Designing a minibinder against a NifU C-terminal domain protein

The target is an NIF system FeS cluster assembly NifU C-terminal domain-containing protein, or possibly one domain of it. Its site is a mostly helical surface of mixed hydrophobic, polar and charged residues, and the binder is an 83-residue helical minibinder.

Target sequence: MLSPQEVNKSLDDIRPYIEADGGYLEFVEIDYNLDENIRMYYGVREKEEAAVVKVRLHGACSTCVMSAQTLKMGIERHLTTHFPEIVGVIQVE

Starting binder sequence: NRFRKRYDELLDLFKEVLRRAGSRREVRRAMRSLRRRLEFYIDMFEKKGDEEGEEEAEEFLDKAEDEFKRAAKRLKKREEANQ

The predicted pose of the binder on its target:
Amino acid sequence: MLSPQEVNKSLDDIRPYIEADGGYLEFVEIDYNLDENIRMYYGVREKEEAAVVKVRLHGACSTCVMSAQTLKMGIERHLTTHFPEIVGVIQVE
Amino acid sequence: NRFRKRYDELLDLFKEVLRRAGSRREVRRAMRSLRRRLEFYIDMFEKKGDEEGEEEAEEFLDKAEDEFKRAAKRLKKREEANQ
């Protein structure tokens, strides 16, 4: 199982960019309980071990849909590169 | 590739932002903001040796620039027609 501390520490590579633009990235949790819709969206096979990381975006970046989606995609690319078990990122409110 | 789908979704969102823009200033602002973020990601990928990530982001920016140029041209014609 992934360490929340390791995942959150890995996010430090992109936090300076987010905070420089007036936003703040909050790590919320690692979710291993993926429903069928999420598994289909990310192409996760039935017996494949997979997780999504839940994050919360604060500040100006949380109120602009384009900025939030651009940040979410960058976070996904970063995490899935460093943690093979992570298949995606979900923004929570 | 799982990120091709992500970039396609992001491009569709950007096209919607450009479609809703009411002025050339708004489309320039949107493009500048998007470029700044993607250039940051390209720099990060380059420093980490992630050539695939760098190429994906650059390809996306090329497509976004094309969409920006189309939107700016459309708004220029609209402004000229309103004179």
């Amino acid at each position: 199982m992934l360490s929340p501390q390791e995942v959150n520490k890995s996010l430090d590579d992109i936090r300076p960019y987010i905070e420089a633009d007036g936003g703040y990235l909050e790590f919320v949790e690692i979710d291993y309980n993926l429903d069928e819709n999420i598994r289909m969206y990310y192409g996760v096979r039935e017996k494949e071990e997979a997780a999504v990381v839940k994050v919360r975006l604060h500040g100006a970046c949380s109120t602009c849909v384009m900025s939030a989606q651009t940040l979410k995609m960058g976070i996904e690319r970063h995490l899935t590169t460093h943690f093979p078990e992570i298949v995606g990122v979900i923004q929570v409110e | 590739n799982r990120f091709r789908k992500r970039y396609d979704e992001l491009l569709d969102l950007f096209k919607e932002v450009l479609r809703r823009a009411g002025s050339r200033r708004e489309v320039r602002r949107a493009m500048r903001s998007l470029r700044r973020r993607l250039e940051f990601y390209i720099d990060m990928f380059e420093k980490k040796g992630d050539e695939e990530g760098e190429e994906e982001a650059e390809e996306f920016l090329d497509k976004a620039e094309d969409e920006f140029k189309r939107a700016a041209k459309r708004l220029k014609k609209r402004e000229e027609a309103n004179q």

At the start, binder helix 1 lies against target residues including M66, Q69 and M73, while helix 2 reaches target I14, D21 and T70. Every structure and every shift in binding described here comes from computation, not measurement. Each candidate makes one change to the working design, meaning the best so far, and is compared with it.

Candidate 1. Q: Is predicted binding lower or higher after Y7F? A: Lower, so the change is dropped. Binder Y7, in helix 1, rests against target M73, and phenylalanine does too. Elsewhere, binder K48 gains a hydrogen bond to target H78, while binder F3 loses touch with target E76. The tyrosine hydroxyl seems useful, although its direct contacts do not show why.

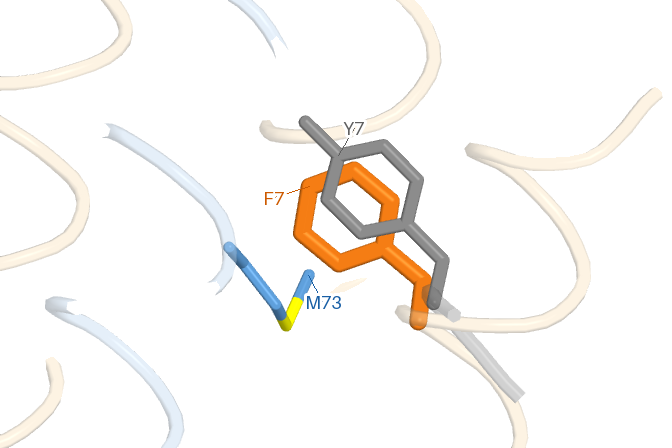
Y7F beside target M73, with the old side chain in gray, the new one in orange and the target in blue. Dashes in these pictures mark polar contacts in a single prediction; the text goes by what most predictions agree on, which may be fewer bonds.

Candidate 2. Q: What happens to binding in the E51F variant? A: It is predicted to go up, and E51F joins the working design. Neither residue at this helix 3 position makes lasting contact with the target. Binder R2 and K5 gain hydrogen bonds to the backbone of target V87 and Y41, respectively. The benefit may be indirect, perhaps through how the binder's helices settle together.

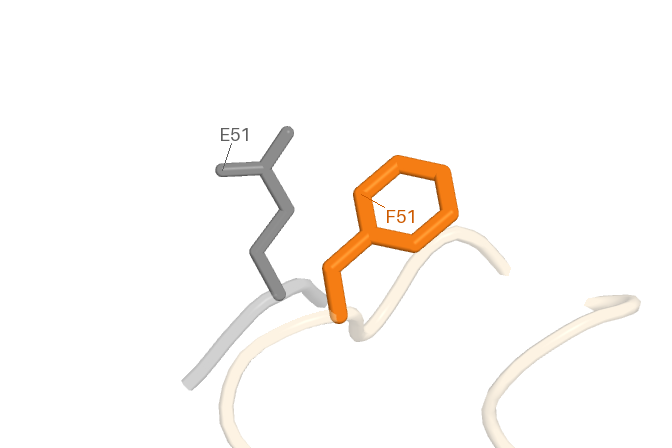
E51F, with no target residue near enough to be shown.

Candidate 3. Q: How does E52W affect affinity for the target? A: Predicted affinity falls sharply, and E52 stays. This glutamate in binder helix 3 only grazes target R77, yet with tryptophan the binder cannot be placed reliably. A bulky ring may not fit there, or the negative charge near the arginine may be missed.

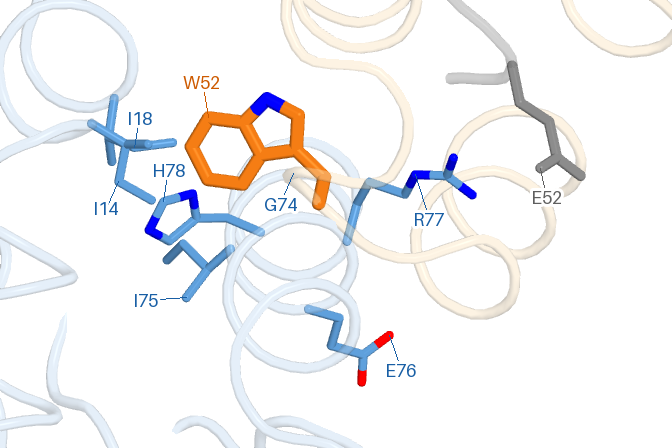
E52W overlaid on the earlier design's pose, with target residues including I14, G74, R77 and H78.

Candidate 4. Q: Is D50L any cause for concern about binding? A: Yes, binding is predicted to worsen greatly, so D50 is kept. This binder loop residue forms a salt bridge with target R77, and the leucine variant yields no dependable model of the complex. Leucine is similar in size but uncharged, which suggests that the charge pairing matters.

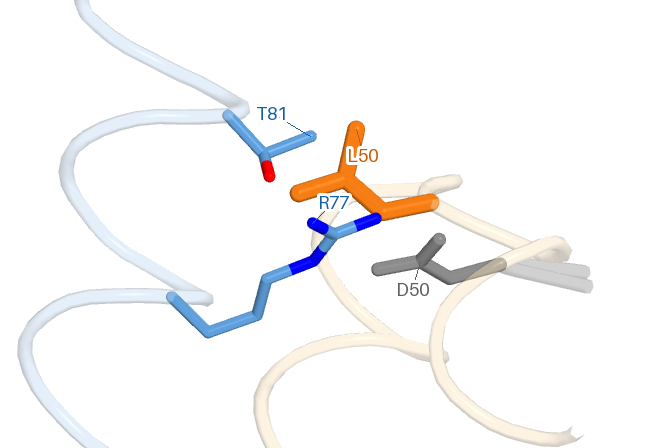
D50L superimposed on the earlier design's pose, beside target R77 and T81.

Candidate 5. Q: True or false: relative to the working design, F40W would favor binding. A: False; it is predicted to disfavor binding and is set aside. Binder F40, in helix 2, touches target A20 and D21, and tryptophan adds target Y17. Other contacts appear too, but binder R37 loses its hydrogen bonds to the backbone of target Y17 and I18. The larger ring may gain its contact at a neighbor's expense.

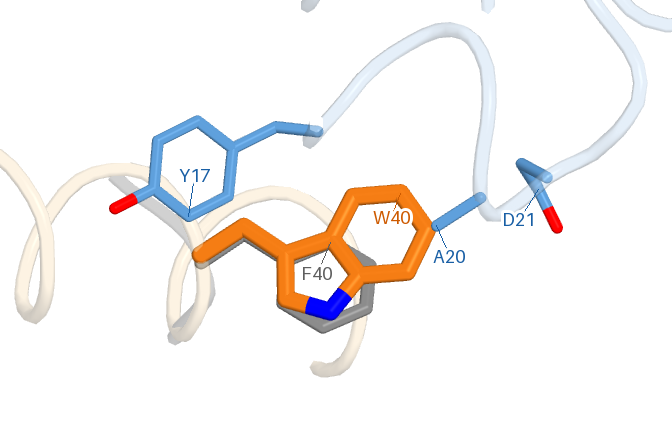
F40W with target Y17, A20 and D21.

Candidate 6. Q: Does L10W leave predicted binding lower or higher? A: Much lower, so L10 remains. This leucine in binder helix 1 nestles among target M66, Q69 and M73. With tryptophan, no convincing bound arrangement emerges. The space between the methionines probably suits a medium hydrophobic side chain better than a rigid double ring.

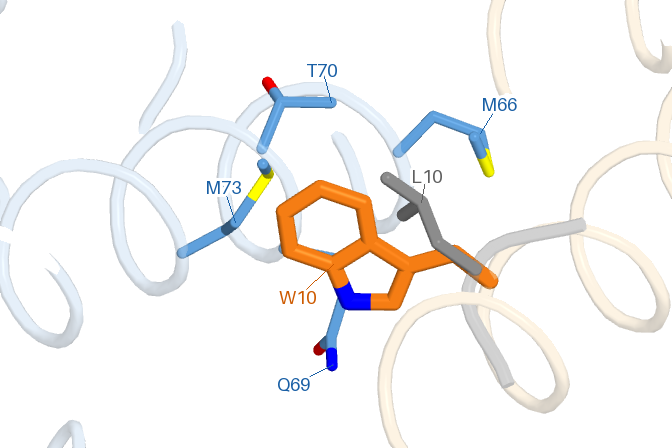
L10W among target M66, Q69, T70 and M73.

Candidate 7. Q: What becomes of binding with K48S? A: It is expected to go down, and the working design keeps K48. This lysine in binder helix 2 lies against target D13, whereas serine makes no sustained contact. Binder K5 also lets go of target Y41. A long, positive side chain plausibly suits the acidic D13, which serine seems too short to reach.

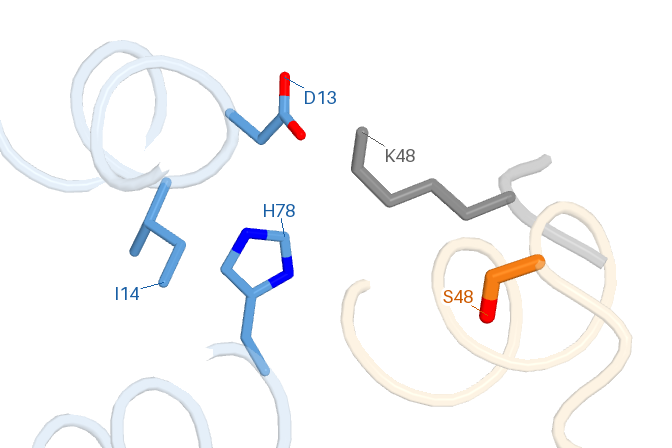
K48S with target D13, I14 and H78.

Candidate 8. Q: Evaluate the effect of L13D on affinity. A: Computed affinity drops steeply, and the change is discarded. Binder L13, in helix 1, covers target V65, M66 and Q69, while aspartate only brushes the last two. Binder V17 picks up target M66, but binder L10 loses target Q69. A short, charged group is probably a poor partner for this largely nonpolar patch.

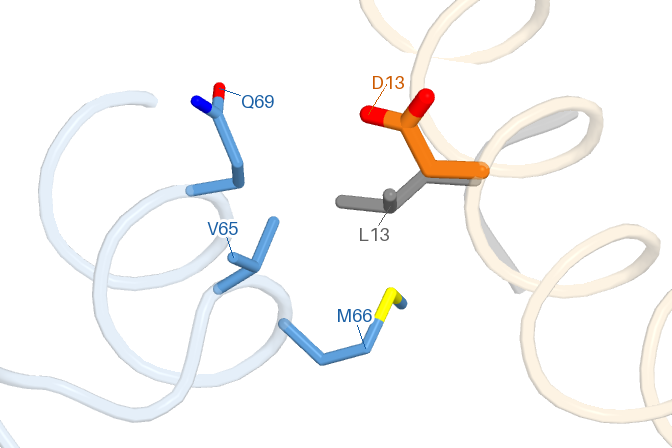
L13D facing target V65, M66 and Q69.

Candidate 9. Q: Is the binder change Y41F any cause for concern about binding? A: No, it is predicted to enhance binding and is carried forward. The helix 2 tyrosine contacts target I18, T70 and G74 and hydrogen-bonds to the backbone of target T70 and L71. Phenylalanine gives up those bonds and sits against target I14, L71 and G74. Binder F3 and V17 also gain contacts with target M73 and M66, respectively, and binder R37 bonds to target S67, although binder K5 and E9 leave the target's own Y41. Without its hydroxyl, the ring may settle better into hydrophobic surroundings.

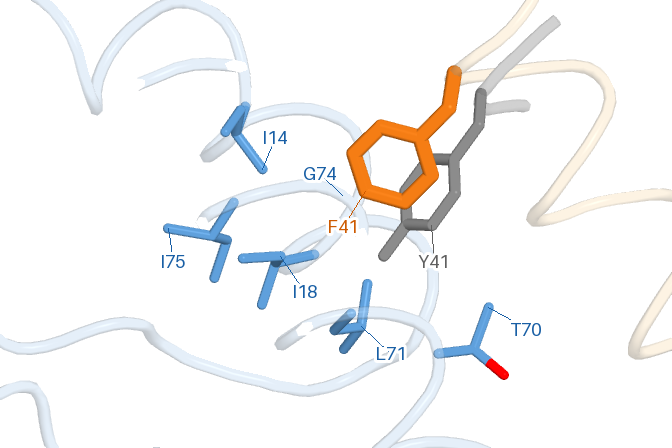
Binder Y41F among target I14, I18, T70, L71, G74 and I75.

Candidate 10. Q: True or false: V17F would favor binding over the working design. A: False; modelled binding is far weaker, so V17 stays. This valine in binder helix 1 now touches target M66, but phenylalanine finds no stable target contact. Target M73 also trades its contact with binder F3 for one with binder L10. The ring may be too large to sit where valine does.

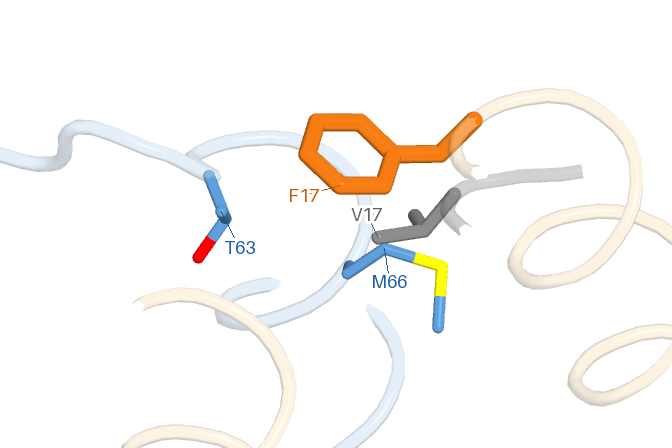
V17F near target T63 and M66.

Candidate 11. Q: Is predicted binding lower or higher after R36E? A: Neither; it is essentially the same, and R36 is retained. This arginine in binder helix 2 forms a salt bridge with target D21, while glutamate merely skims target Y17. Binder R6 also loses contact with target Y41. Since even a charge reversal is tolerated, this salt bridge appears to contribute little.

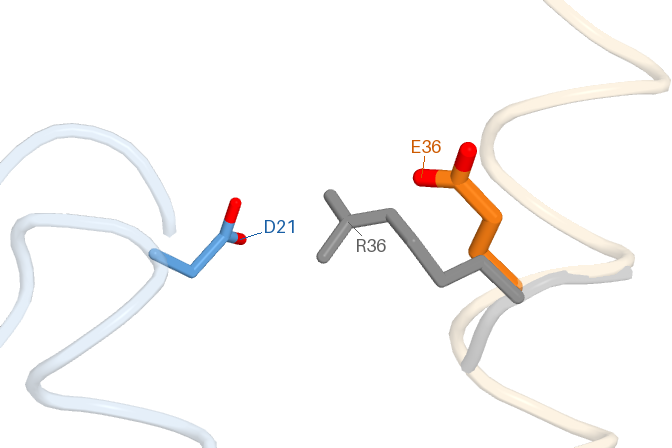
R36E beside target D21.

Candidate 12. Q: What happens to binding in the F40V variant? A: It is predicted to fall a long way, and the change is not adopted. In the current working design, binder F40 lies against target I14 and Y17. With valine, the binder's position becomes uncertain. A small, branched side chain probably cannot span the surface that the phenyl ring covers.

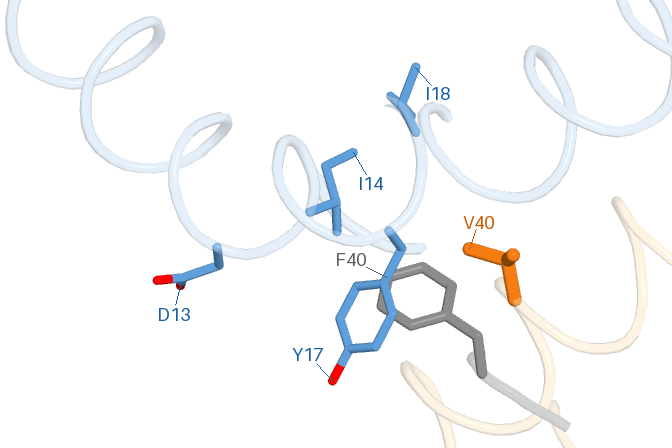
F40V with target D13, I14, Y17 and I18.

Candidate 13. Q: Evaluate the effect of F40H on affinity. A: Predicted affinity decreases greatly, so F40 stays. Histidine loses the contacts with target I14 and Y17 and forms no lasting replacements. The binder shifts, and its F3, V17 and R37 lose their links to target M73, M66 and S67, respectively. Taken with tryptophan and valine, this suggests that the position needs both phenylalanine's size and its nonpolar character.

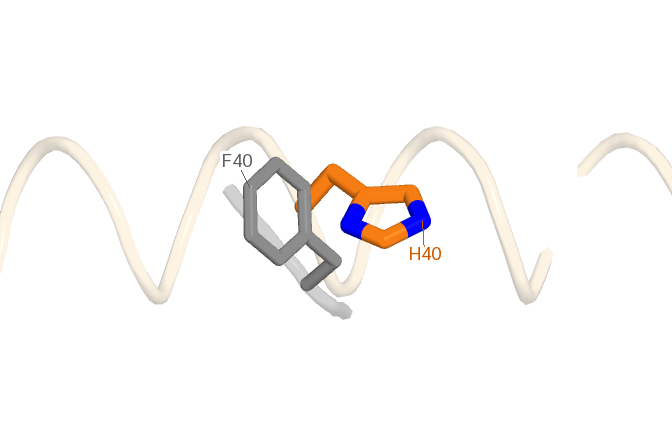
F40H with the old binder overlaid on the new pose and no target residue near enough to be shown.

Candidate 14. Q: Is Y7D any cause for concern about binding? A: Yes, binding is expected to worsen, and Y7 is kept. Aspartate hardly reaches target M73, which the tyrosine rests against, and binder F3 and R6 lose that methionine too. New contacts, including a salt bridge from binder R2 to target E48, apparently do not compensate. As phenylalanine also fares worse here, both the ring and the hydroxyl may count.

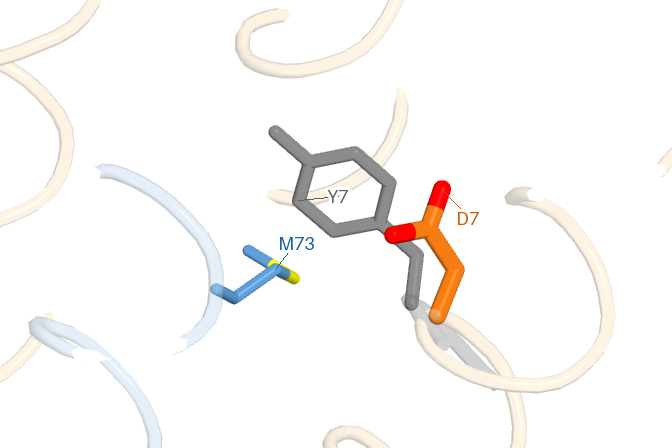
Y7D beside target M73.

Candidate 15. Q: True or false: relative to the working design, D50W would favor binding. A: False; it is predicted to disfavor binding strongly and is dropped. Binder D50 now hydrogen-bonds to target T81 as well as pairing with target R77. Tryptophan, like leucine, leaves no trustworthy bound model. Two hydrophobic residues of different sizes faring alike points to the missing carboxylate as the likely cause.

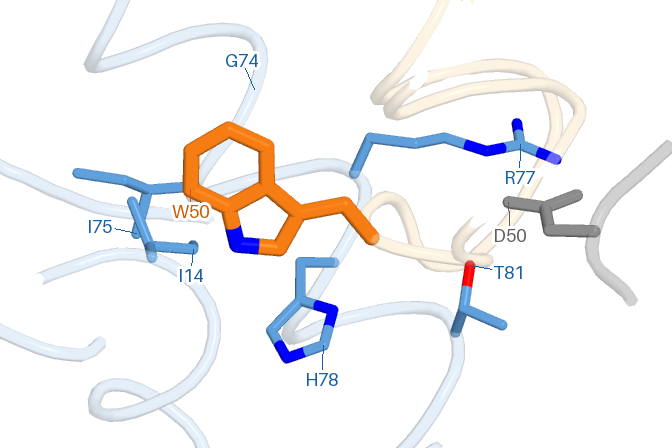
D50W overlaid on the earlier design's pose, with target residues including R77, H78 and T81.

Candidate 16. Q: Is predicted binding lower or higher after R37N? A: Much higher, and R37N enters the working design. Binder R37, in helix 2, forms a salt bridge with target D21, hydrogen-bonds to target S67 and touches target T70. Asparagine gives up the bridge but hydrogen-bonds to target Y17, S67 and T70, including the S67 backbone, and lies against target Y17 and L71. Binder E9 and L10 gain contacts, while binder L13 and L34 lose some. The compact amide can both donate and accept hydrogen bonds, which probably suits this cluster of hydroxyl groups.

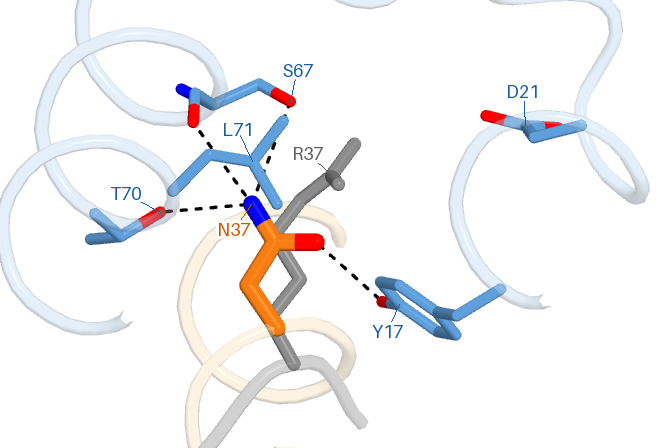
R37N among target Y17, D21, S67, T70 and L71.

The best design overall combines E51F, Y41F and R37N, and its predicted binding is far better than that of the starting design.

Final binder sequence: NRFRKRYDELLDLFKEVLRRAGSRREVRRAMRSLRRNLEFFIDMFEKKGDFEGEEEAEEFLDKAEDEFKRAAKRLKKREEANQ

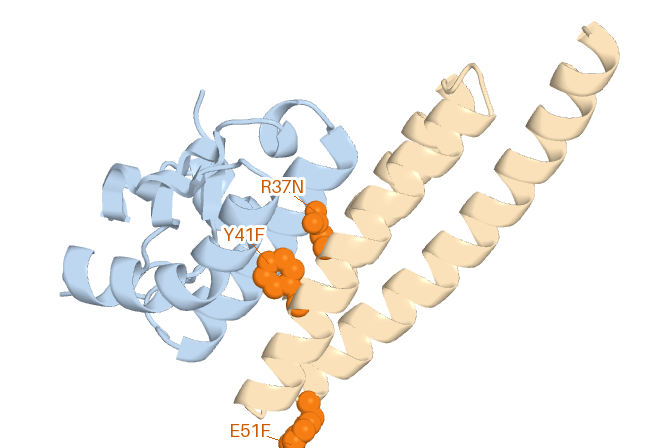
The whole final complex, with the target in pale blue, the binder in pale orange and the side chains that differ from the start as orange spheres.

Against this target, the predictions favor closely fitted hydrophobic side chains. On binder helix 1, that means L10, L13 and V17 around target M66, with binder Y7 on target M73. On helix 2, it means phenylalanine at position 40 against target I14 and Y17, and at position 41 against target I14, L71 and G74.

Among the binder's polar residues, they favor a small amide at 37 to link target Y17, S67 and T70, lysine at 48 beside target D13, and acidic side chains at 50 and 52 near target R77. The charge at binder position 36 seems to matter little, and phenylalanine at 51 is favored without any lasting target contact. The predictions argue against extra bulk at binder positions 10, 17, 40 and 52, an acid at 7 or 13, a small or polar residue at 40, and a hydrophobic replacement for D50.